# An antibody Fv against a Bacteroidales winged helix-turn-helix protein

The surface covered by this antibody lay on a winged helix-turn-helix domain-containing protein from Bacteroidales. It combined a helix bearing leucines and asparagines with a neighboring region where a lysine-rich loop ran into acidic residues. All structures and outcomes described here were computed rather than measured, so experiments might show different effects on binding.

Target sequence: MMDREVIGLNAGLVWNALNNSEEKLTLKGLKKVTKLKDKELYAAIGWLSREDKISIEEVEGGDLLIGLI

Starting Fv: VH: QVQLVQSGAEVKKPGASVKVSCKASGYTFTYYIIEWVRQAPRQGLEWMGEIFPPWGQARLNQKFKDRVTMTRDTSTSTVYMELSSLRSEDTAVYYCARSVDDDGEGYWGQGTLVTVSS VL: DIVMTQTPLSLSVTPGQPASISCRSSQSVLDLSGTDYLYWYLHKPGQPPQLLIYEASNRGSGVPDRFSGSGSGTDFTLKISRVEAEDVGVYYCMQDLQLPYTFGGGTKVEIK

Structure prediction before any mutation:
């Protein structure tokens, strides 16, 4: 069951993946590194975005490029 | 030449704890999640949880949440699973497995028999 | 929890004949991206489980092409086009879309 606690845990995983990367990561890249499924990943990104922790940029091919602010 | 080598068989009494190790070699340890799966005698496979080795974050089957701890040591490329407050129904073979990637490779440890008996 | 139900519980197969195993999930294992997070494993006595199929239909590395997986959402099938002696063991489906990850109850395949 994905509840608030799980979403927060997954947001931490995404944040750590970004913090340990020298480059911004695409959604595909984050999915590969974290092994999160789409629902888990999108919820985690929403969490981080609401907290002003990440930048989101649309790139060629319709993917998103995510970085720490 | 990817290998996951687990610690040896253990015999424990009810109420004790067991810590099983899984040493990884032949690949970059921090790139893959490690899963833990067990099989009790004459039973199916049961997922216990997983650990993300770069910073040790675990996601656990809630069935075991209060009794299982997963940790790792990046300097030795080793993950650990500790199960506490053992009961006879915890008698099982415990496996570590590397997460399946899009190259379709599945690697498992050899298994560790844990026997809980009075 | 997503319950994975396999049928049959066991098969006894003449060598060279086909076999088919069904796995049904209590909830869809199809992700928003269109990937079915459904796996098939073979567990032979004295060995760890061996990956056969990942993401419903992709054969694992080194897996013979007599094994094929199909299905989507909640209904999945593993087929063995010609069963060989080395295929004996217990077959499990598994999902890793949603925590906790869960396995089917297994299907034992034997040679007649």
């Amino acid at each position: 069951m994905m509840d608030r606690e799980v979403i927060g845990l997954n947001a931490g995983l995404v944040w750590n993946a970004l913090n340990n990367s020298e480059e911004k990561l695409t959604l595909k890249g984050l999915k590969k590194v974290t092994k999160l499924k789409d629902k888990e990943l999108y919820a985690a990104i929403g969490w981080l975005s609401r907290e002003d922790k990440i930048s989101i940029e649309e790139v060629e091919g319709g993917d998103l490029l995510i970085g720490l602010i | 030449q990817v290998q996951l080598v687990q610690s040896g068989a253990e015999v424990k009494k009810p109420g004790a704890s067991v810590k099983v190790s899984c040493k990884a070699s032949g690949y970059t340890f921090t790139y893959y999640i490690i899963e833990w799966v067990r099989q009790a005698p004459r039973q199916g496979l049961e997922w216990m949880g997983e650990i993300f080795p770069p910073w040790g974050q675990a996601r656990l089957n809630q069935k075991f949440k209060d009794r299982v701890t997963m940790t790792r040591d990046t300097s030795t490329s080793t993950v650990y699973m500790e199960l506490s407050s053992l009961r006879s129904e915890d008698t099982a073979v415990y496996y570590c497995a590397r997460s399946v990637d899009d190259d379709g490779e599945g690697y498992w440890g050899q298994g560790t028999l844990v026997t809980v008996s009075s | 929890d997503i319950v994975m139900t396999q049928t049959p519980l066991s098969l006894s197969v003449t060598p060279g004949q086909p076999a088919s195993i069904s796995c049904r999930s209590s909830q869809s294992v199809l992700d928003l991206s269109g990937t079915d997070y459904l796996y098939w494993y073979l567990h032979k006595p004295g060995q760890p489980p061996q990956l056969l199929i990942y993401e419903a239909s992709n054969r694992g590395s080194g897996v013979p092409d007599r094994f094929s997986g199909s299905g989507s959402g909640t209904d999945f099938t593993l087929k063995i086009s010609r069963v060989e002696a080395e295929d004996v063991g217990v077959y499990y489906c598994m999902q890793d879309l949603q925590l906790p990850y869960t396995f089917g109850g297994g299907t034992k395949v034997e040679i007649k």

Binder residues are marked HC (heavy chain) or LC (light chain), and unmarked residues belong to the target. Numbering is sequential along each chain. Each variant was compared with the parent, meaning the best design up to that point.

## 1. HC W55F

HC W55F left predicted affinity about the same, and the parent was kept. In CDR-H2, the tryptophan had rested against target L13, N16, A17 and N20. The smaller phenylalanine retained all but L13, suggesting that it covered enough of this helix.

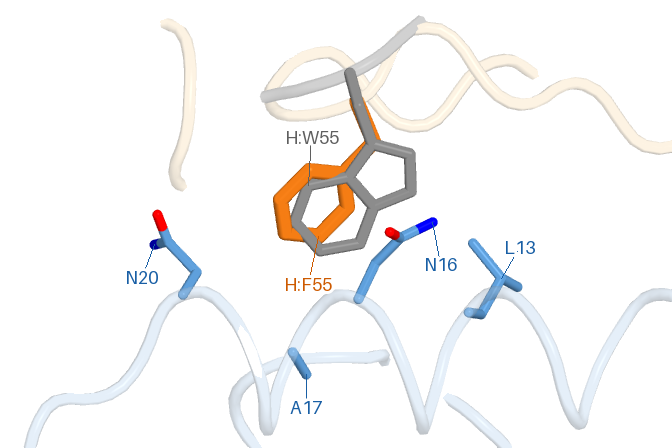
HC W55F beside target L13, N16, A17 and N20, with the old side chain gray, the new one orange and target residues blue. Only one of the repeated predictions is pictured each time, with dashes for its possible hydrogen bonds; a bond that most other predictions lack is treated as absent in the text.

## 2. HC R59Y

With HC R59Y, predicted affinity fell sharply, so arginine stayed. This CDR-H2 residue had lain against target L9, hydrogen-bonded to N10 and formed a salt bridge with E40. The variant could not be placed reliably on the target, but a neutral tyrosine cannot supply that charge pairing, a plausible reason for the loss.

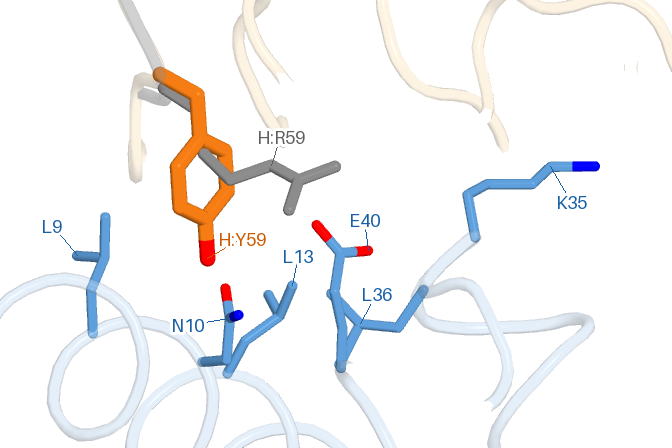
HC R59Y overlaid on the parent's pose, with target L9, N10, L13, K35, L36 and E40.

## 3. LC Y37D

LC Y37D was predicted to diminish binding greatly and was dropped. The CDR-L1 tyrosine had hydrogen-bonded to target K31 and packed against K37. An acid might seem suited to these lysines, yet no dependable pose emerged. Aspartate probably lacked the reach and packing surface of tyrosine.

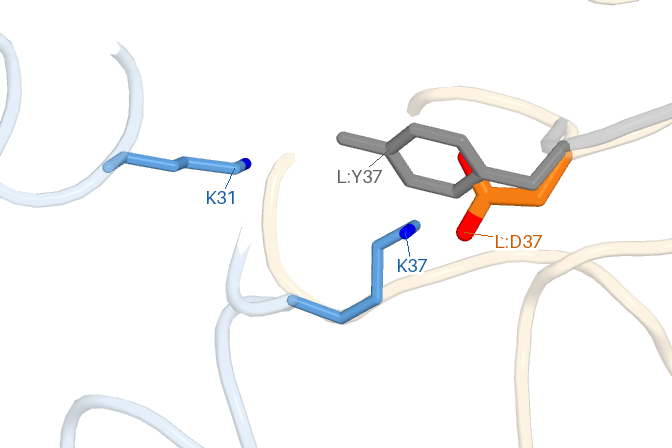
LC Y37D overlaid on the parent's pose, with target K31 and K37.

## 4. LC Y37H

LC Y37H also brought a steep fall in predicted affinity, leaving the parent in place. The variant's binding geometry was uncertain. Although aromatic, the smaller histidine ring apparently could not stand in for tyrosine beside target K31 and K37.

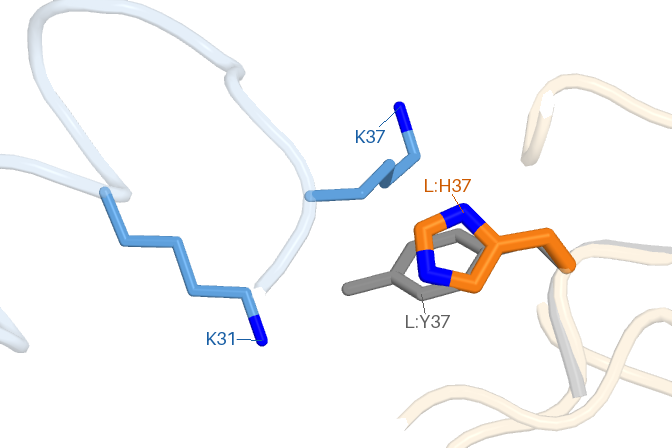
LC Y37H superimposed on the parent's pose, near target K31 and K37.

## 5. HC Q57I

HC Q57I was predicted to boost binding, and this variant became the parent. In CDR-H2, glutamine had touched target L9 and L13 and hydrogen-bonded to the L9 backbone. Isoleucine kept only the L13 packing, so the contacts alone did not explain the gain. A nonpolar side chain may have suited this leucine patch because it costs less to withdraw from water.

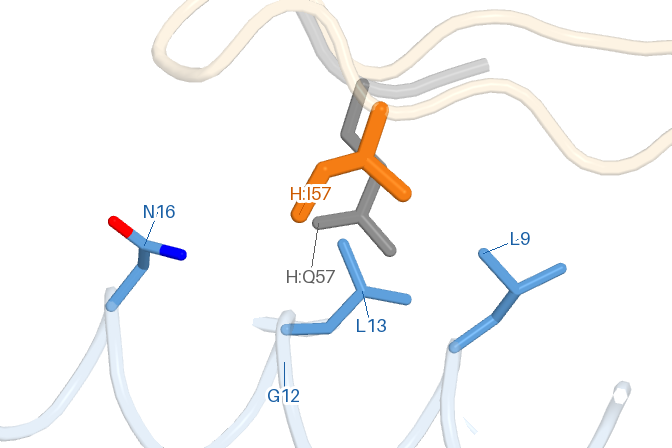
HC Q57I with target L9, G12, L13 and N16.

## 6. HC F52Y

With HC F52Y, predicted affinity rose, and the mutation was carried forward. The CDR-H2 phenylalanine had packed against target L13. Tyrosine preserved that contact and added a hydrogen bond to the T34 backbone. Its hydroxyl likely supplied the gain, finding a polar partner while the ring stayed against the leucine.

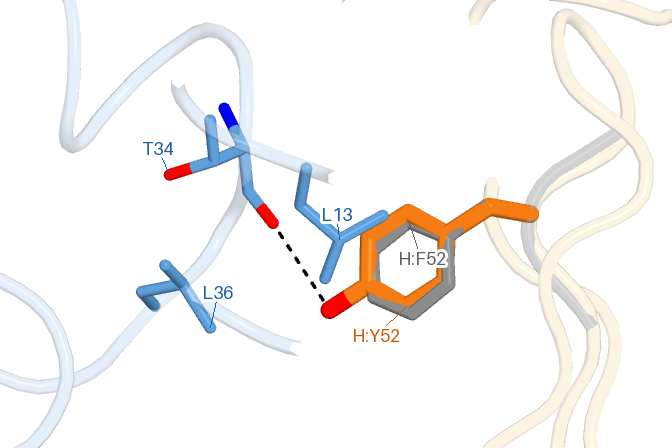
HC F52Y with target L13, T34 and L36.

## 7. LC D31N

LC D31N sent predicted affinity far below the parent's and was set aside. The CDR-L1 aspartate had formed a salt bridge with target K31 and, despite their like charges, had packed against D38 and hydrogen-bonded to its backbone. Asparagine held no lasting contact, and the hydrogen bond from LC S33 to K31 disappeared too. Since aspartate and asparagine are similar in shape, the charge probably anchored this loop.

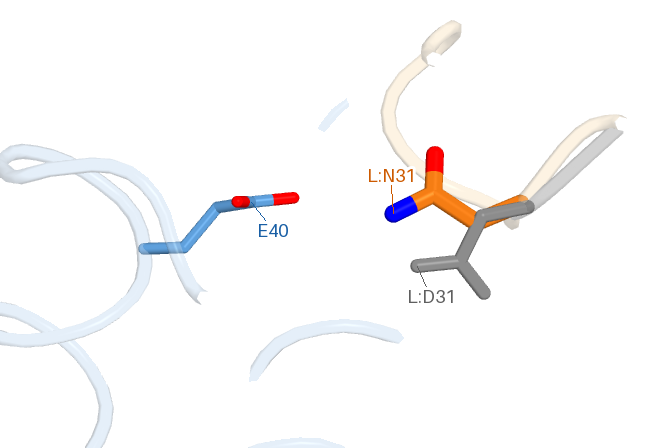
LC D31N with target E40, the parent overlaid on the variant's pose.

## 8. HC R59T

HC R59T was predicted to diminish binding severely, and arginine was again retained. The parent's hydrogen bond to target N10 and salt bridge with E40 gave way to a complex with no trustworthy pose. Both a large and a small neutral replacement had now fared poorly, pointing to a need for arginine's positive charge, its reach, or both.

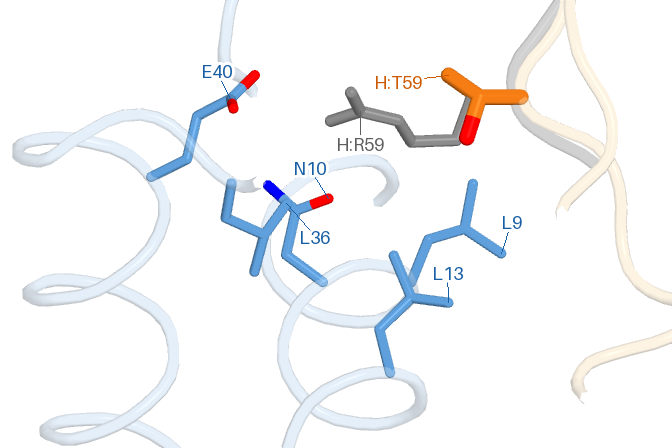
HC R59T overlaid on the parent's pose, with target L9, N10, L13, L36 and E40.

## 9. HC P54Q

HC P54Q produced a large rise in predicted affinity and gave the next parent. The CDR-H2 proline had made no persistent target contact, and glutamine only grazed N20. Elsewhere, HC I57 and HC R59 gained packing against L9. So light a touch hardly explained the gain, and removing proline's backbone constraint may instead have let the loop settle against the helix.

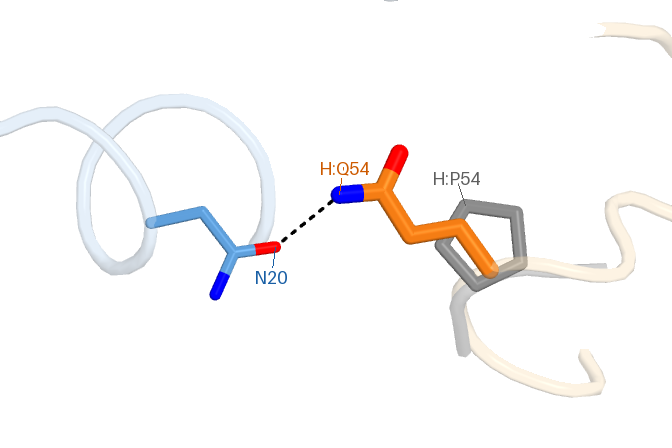
HC P54Q with target N20.

## 10. LC Y37G

With LC Y37G, predicted affinity fell, and tyrosine stayed. Glycine gave up the packing against target K37. LC D31 gained contact with that lysine, but LC D96 lost its backbone hydrogen bond to it. Together with the aspartate and histidine variants, this suggested that tyrosine's large ring helped to seat K37.

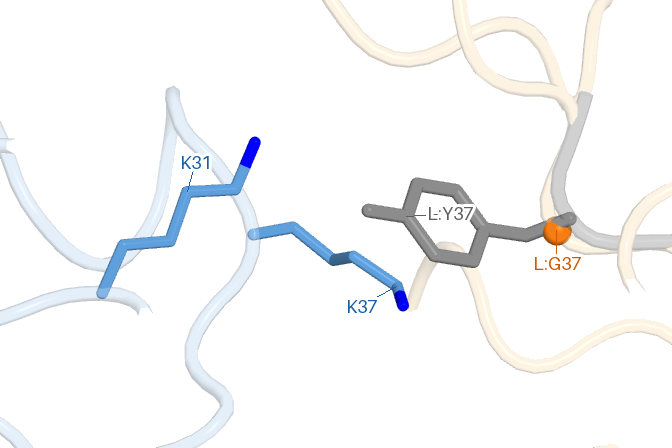
LC Y37G with target K31 and K37.

## 11. HC A58S

HC A58S made no appreciable difference to predicted binding and was not adopted. Alanine and serine alike only brushed target L9 from CDR-H2, so the added hydroxyl seemed to find little to do.

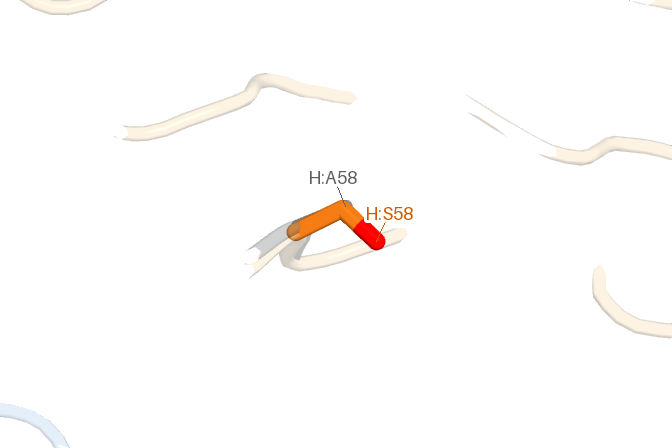
HC A58S, with no target residue near enough to be drawn.

## 12. LC L99E

LC L99E was predicted to diminish binding sharply, so the parent stood. The CDR-L3 leucine had been in faint contact with target M1, V6 and E40. Glutamate brought a negative charge close to E40, making repulsion the likely cause. Even a lightly engaged position could thus be sensitive to its neighbors' charge.

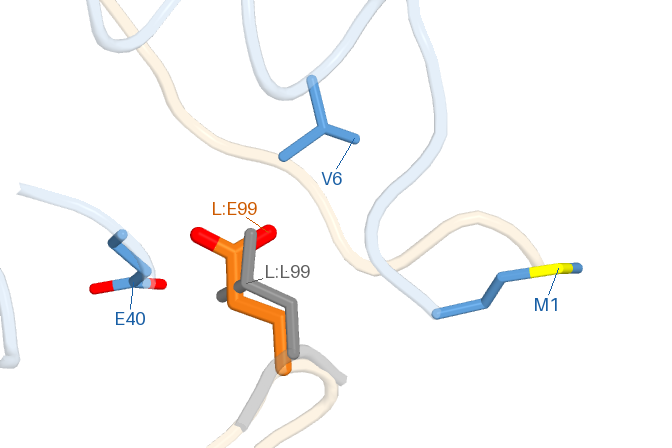
LC L99E with target M1, V6 and E40.

## 13. HC I57M

After HC I57M, predicted affinity held steady, and isoleucine remained. Packing shifted from target L9 and L13 to G12 and L13. Either nonpolar side chain appeared to serve on this helix face, consistent with the earlier gain over glutamine.

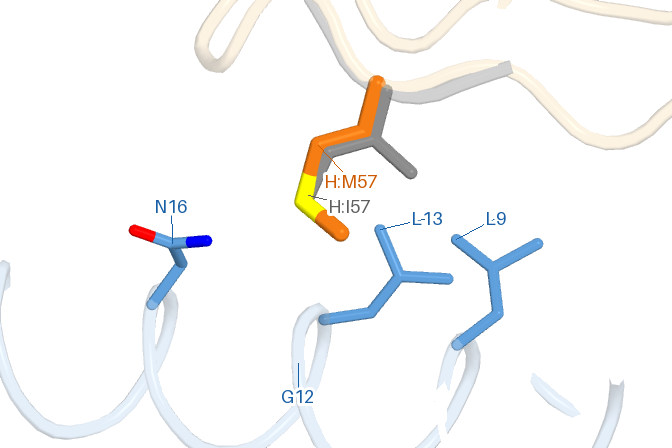
HC I57M with target L9, G12, L13 and N16.

## 14. HC Y52Q

HC Y52Q caused a large fall in predicted affinity and was discarded. Glutamine still met target L13 but lost tyrosine's packing against T34 and the hydrogen bond to its backbone. HC I57 and HC R59 also lost contact with L9. Gains elsewhere did not compensate: HC I57 reached G12, HC D102 formed a salt bridge with K32, and the LC L32 backbone hydrogen-bonded to D38. A rigid ring seemed necessary to present the polar group well.

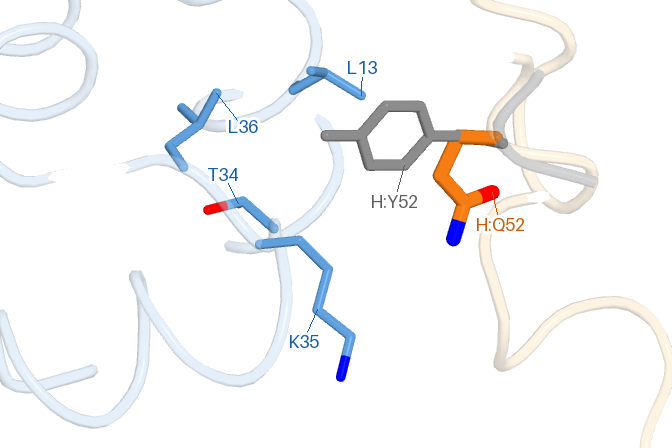
HC Y52Q with target L13, T34, K35 and L36.

## 15. HC Q54E

HC Q54E left predicted binding essentially unchanged, and glutamine was kept. Glutamate turned a glancing contact with target N20 into a hydrogen bond, without evident benefit. This fitted the idea that the earlier gain came mainly from removing proline.

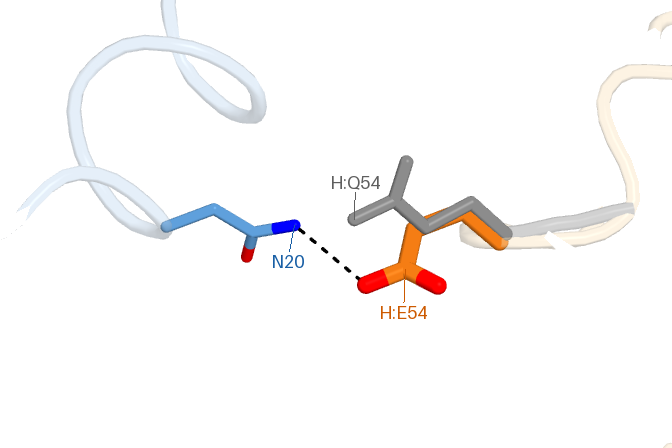
HC Q54E with target N20.

## 16. LC D96E

With LC D96E, predicted affinity stayed level, and the parent was retained. The CDR-L3 aspartate had held target K37 through a salt bridge and a backbone hydrogen bond. The longer glutamate kept only the latter, suggesting that this salt bridge contributed little on balance.

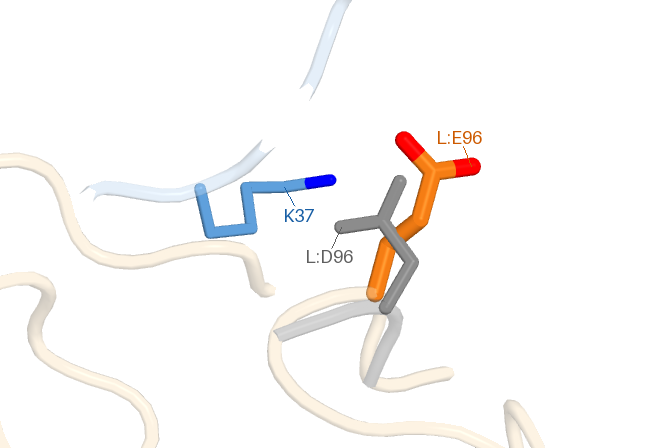
LC D96E with target K37.

## The resulting design and the target's preferences

The best design carried HC Q57I, HC F52Y and HC P54Q, all in CDR-H2, and its predicted affinity was far above that of the starting Fv.

Final Fv: VH: QVQLVQSGAEVKKPGASVKVSCKASGYTFTYYIIEWVRQAPRQGLEWMGEIYPQWGIARLNQKFKDRVTMTRDTSTSTVYMELSSLRSEDTAVYYCARSVDDDGEGYWGQGTLVTVSS VL: DIVMTQTPLSLSVTPGQPASISCRSSQSVLDLSGTDYLYWYLHKPGQPPQLLIYEASNRGSGVPDRFSGSGSGTDFTLKISRVEAEDVGVYYCMQDLQLPYTFGGGTKVEIK

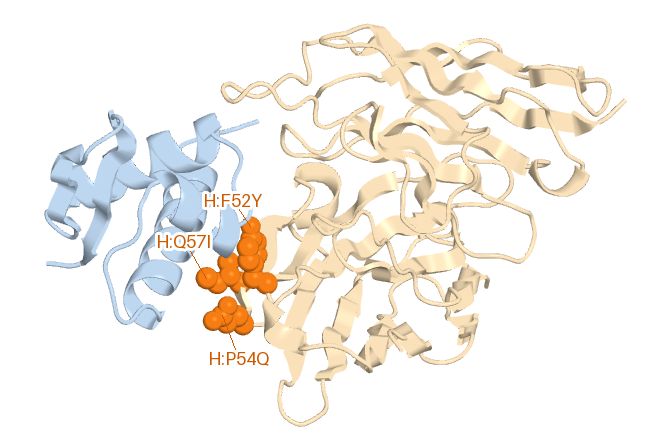
The whole final complex, with the target pale blue, the binder pale orange and the side chains of HC Y52, HC Q54 and HC I57 as orange spheres.

Along the target's leucine-bearing helix, the predictions favored a nonpolar side chain at HC 57, either isoleucine or methionine, and accepted tryptophan or phenylalanine at HC 55. Tyrosine was preferred at HC 52, where it spanned L13 and the T34 backbone. At HC 54, glutamine or glutamate served better than proline.

On the charged surface, the predictions favored arginine at HC 59 facing N10 and E40, aspartate at LC 31 facing K31, and tyrosine at LC 37 against K37, while either acid served at LC 96. They weighed against neutralizing HC 59 or LC 31, shrinking LC 37, removing the ring at HC 52, or placing an acid at LC 99 beside target E40.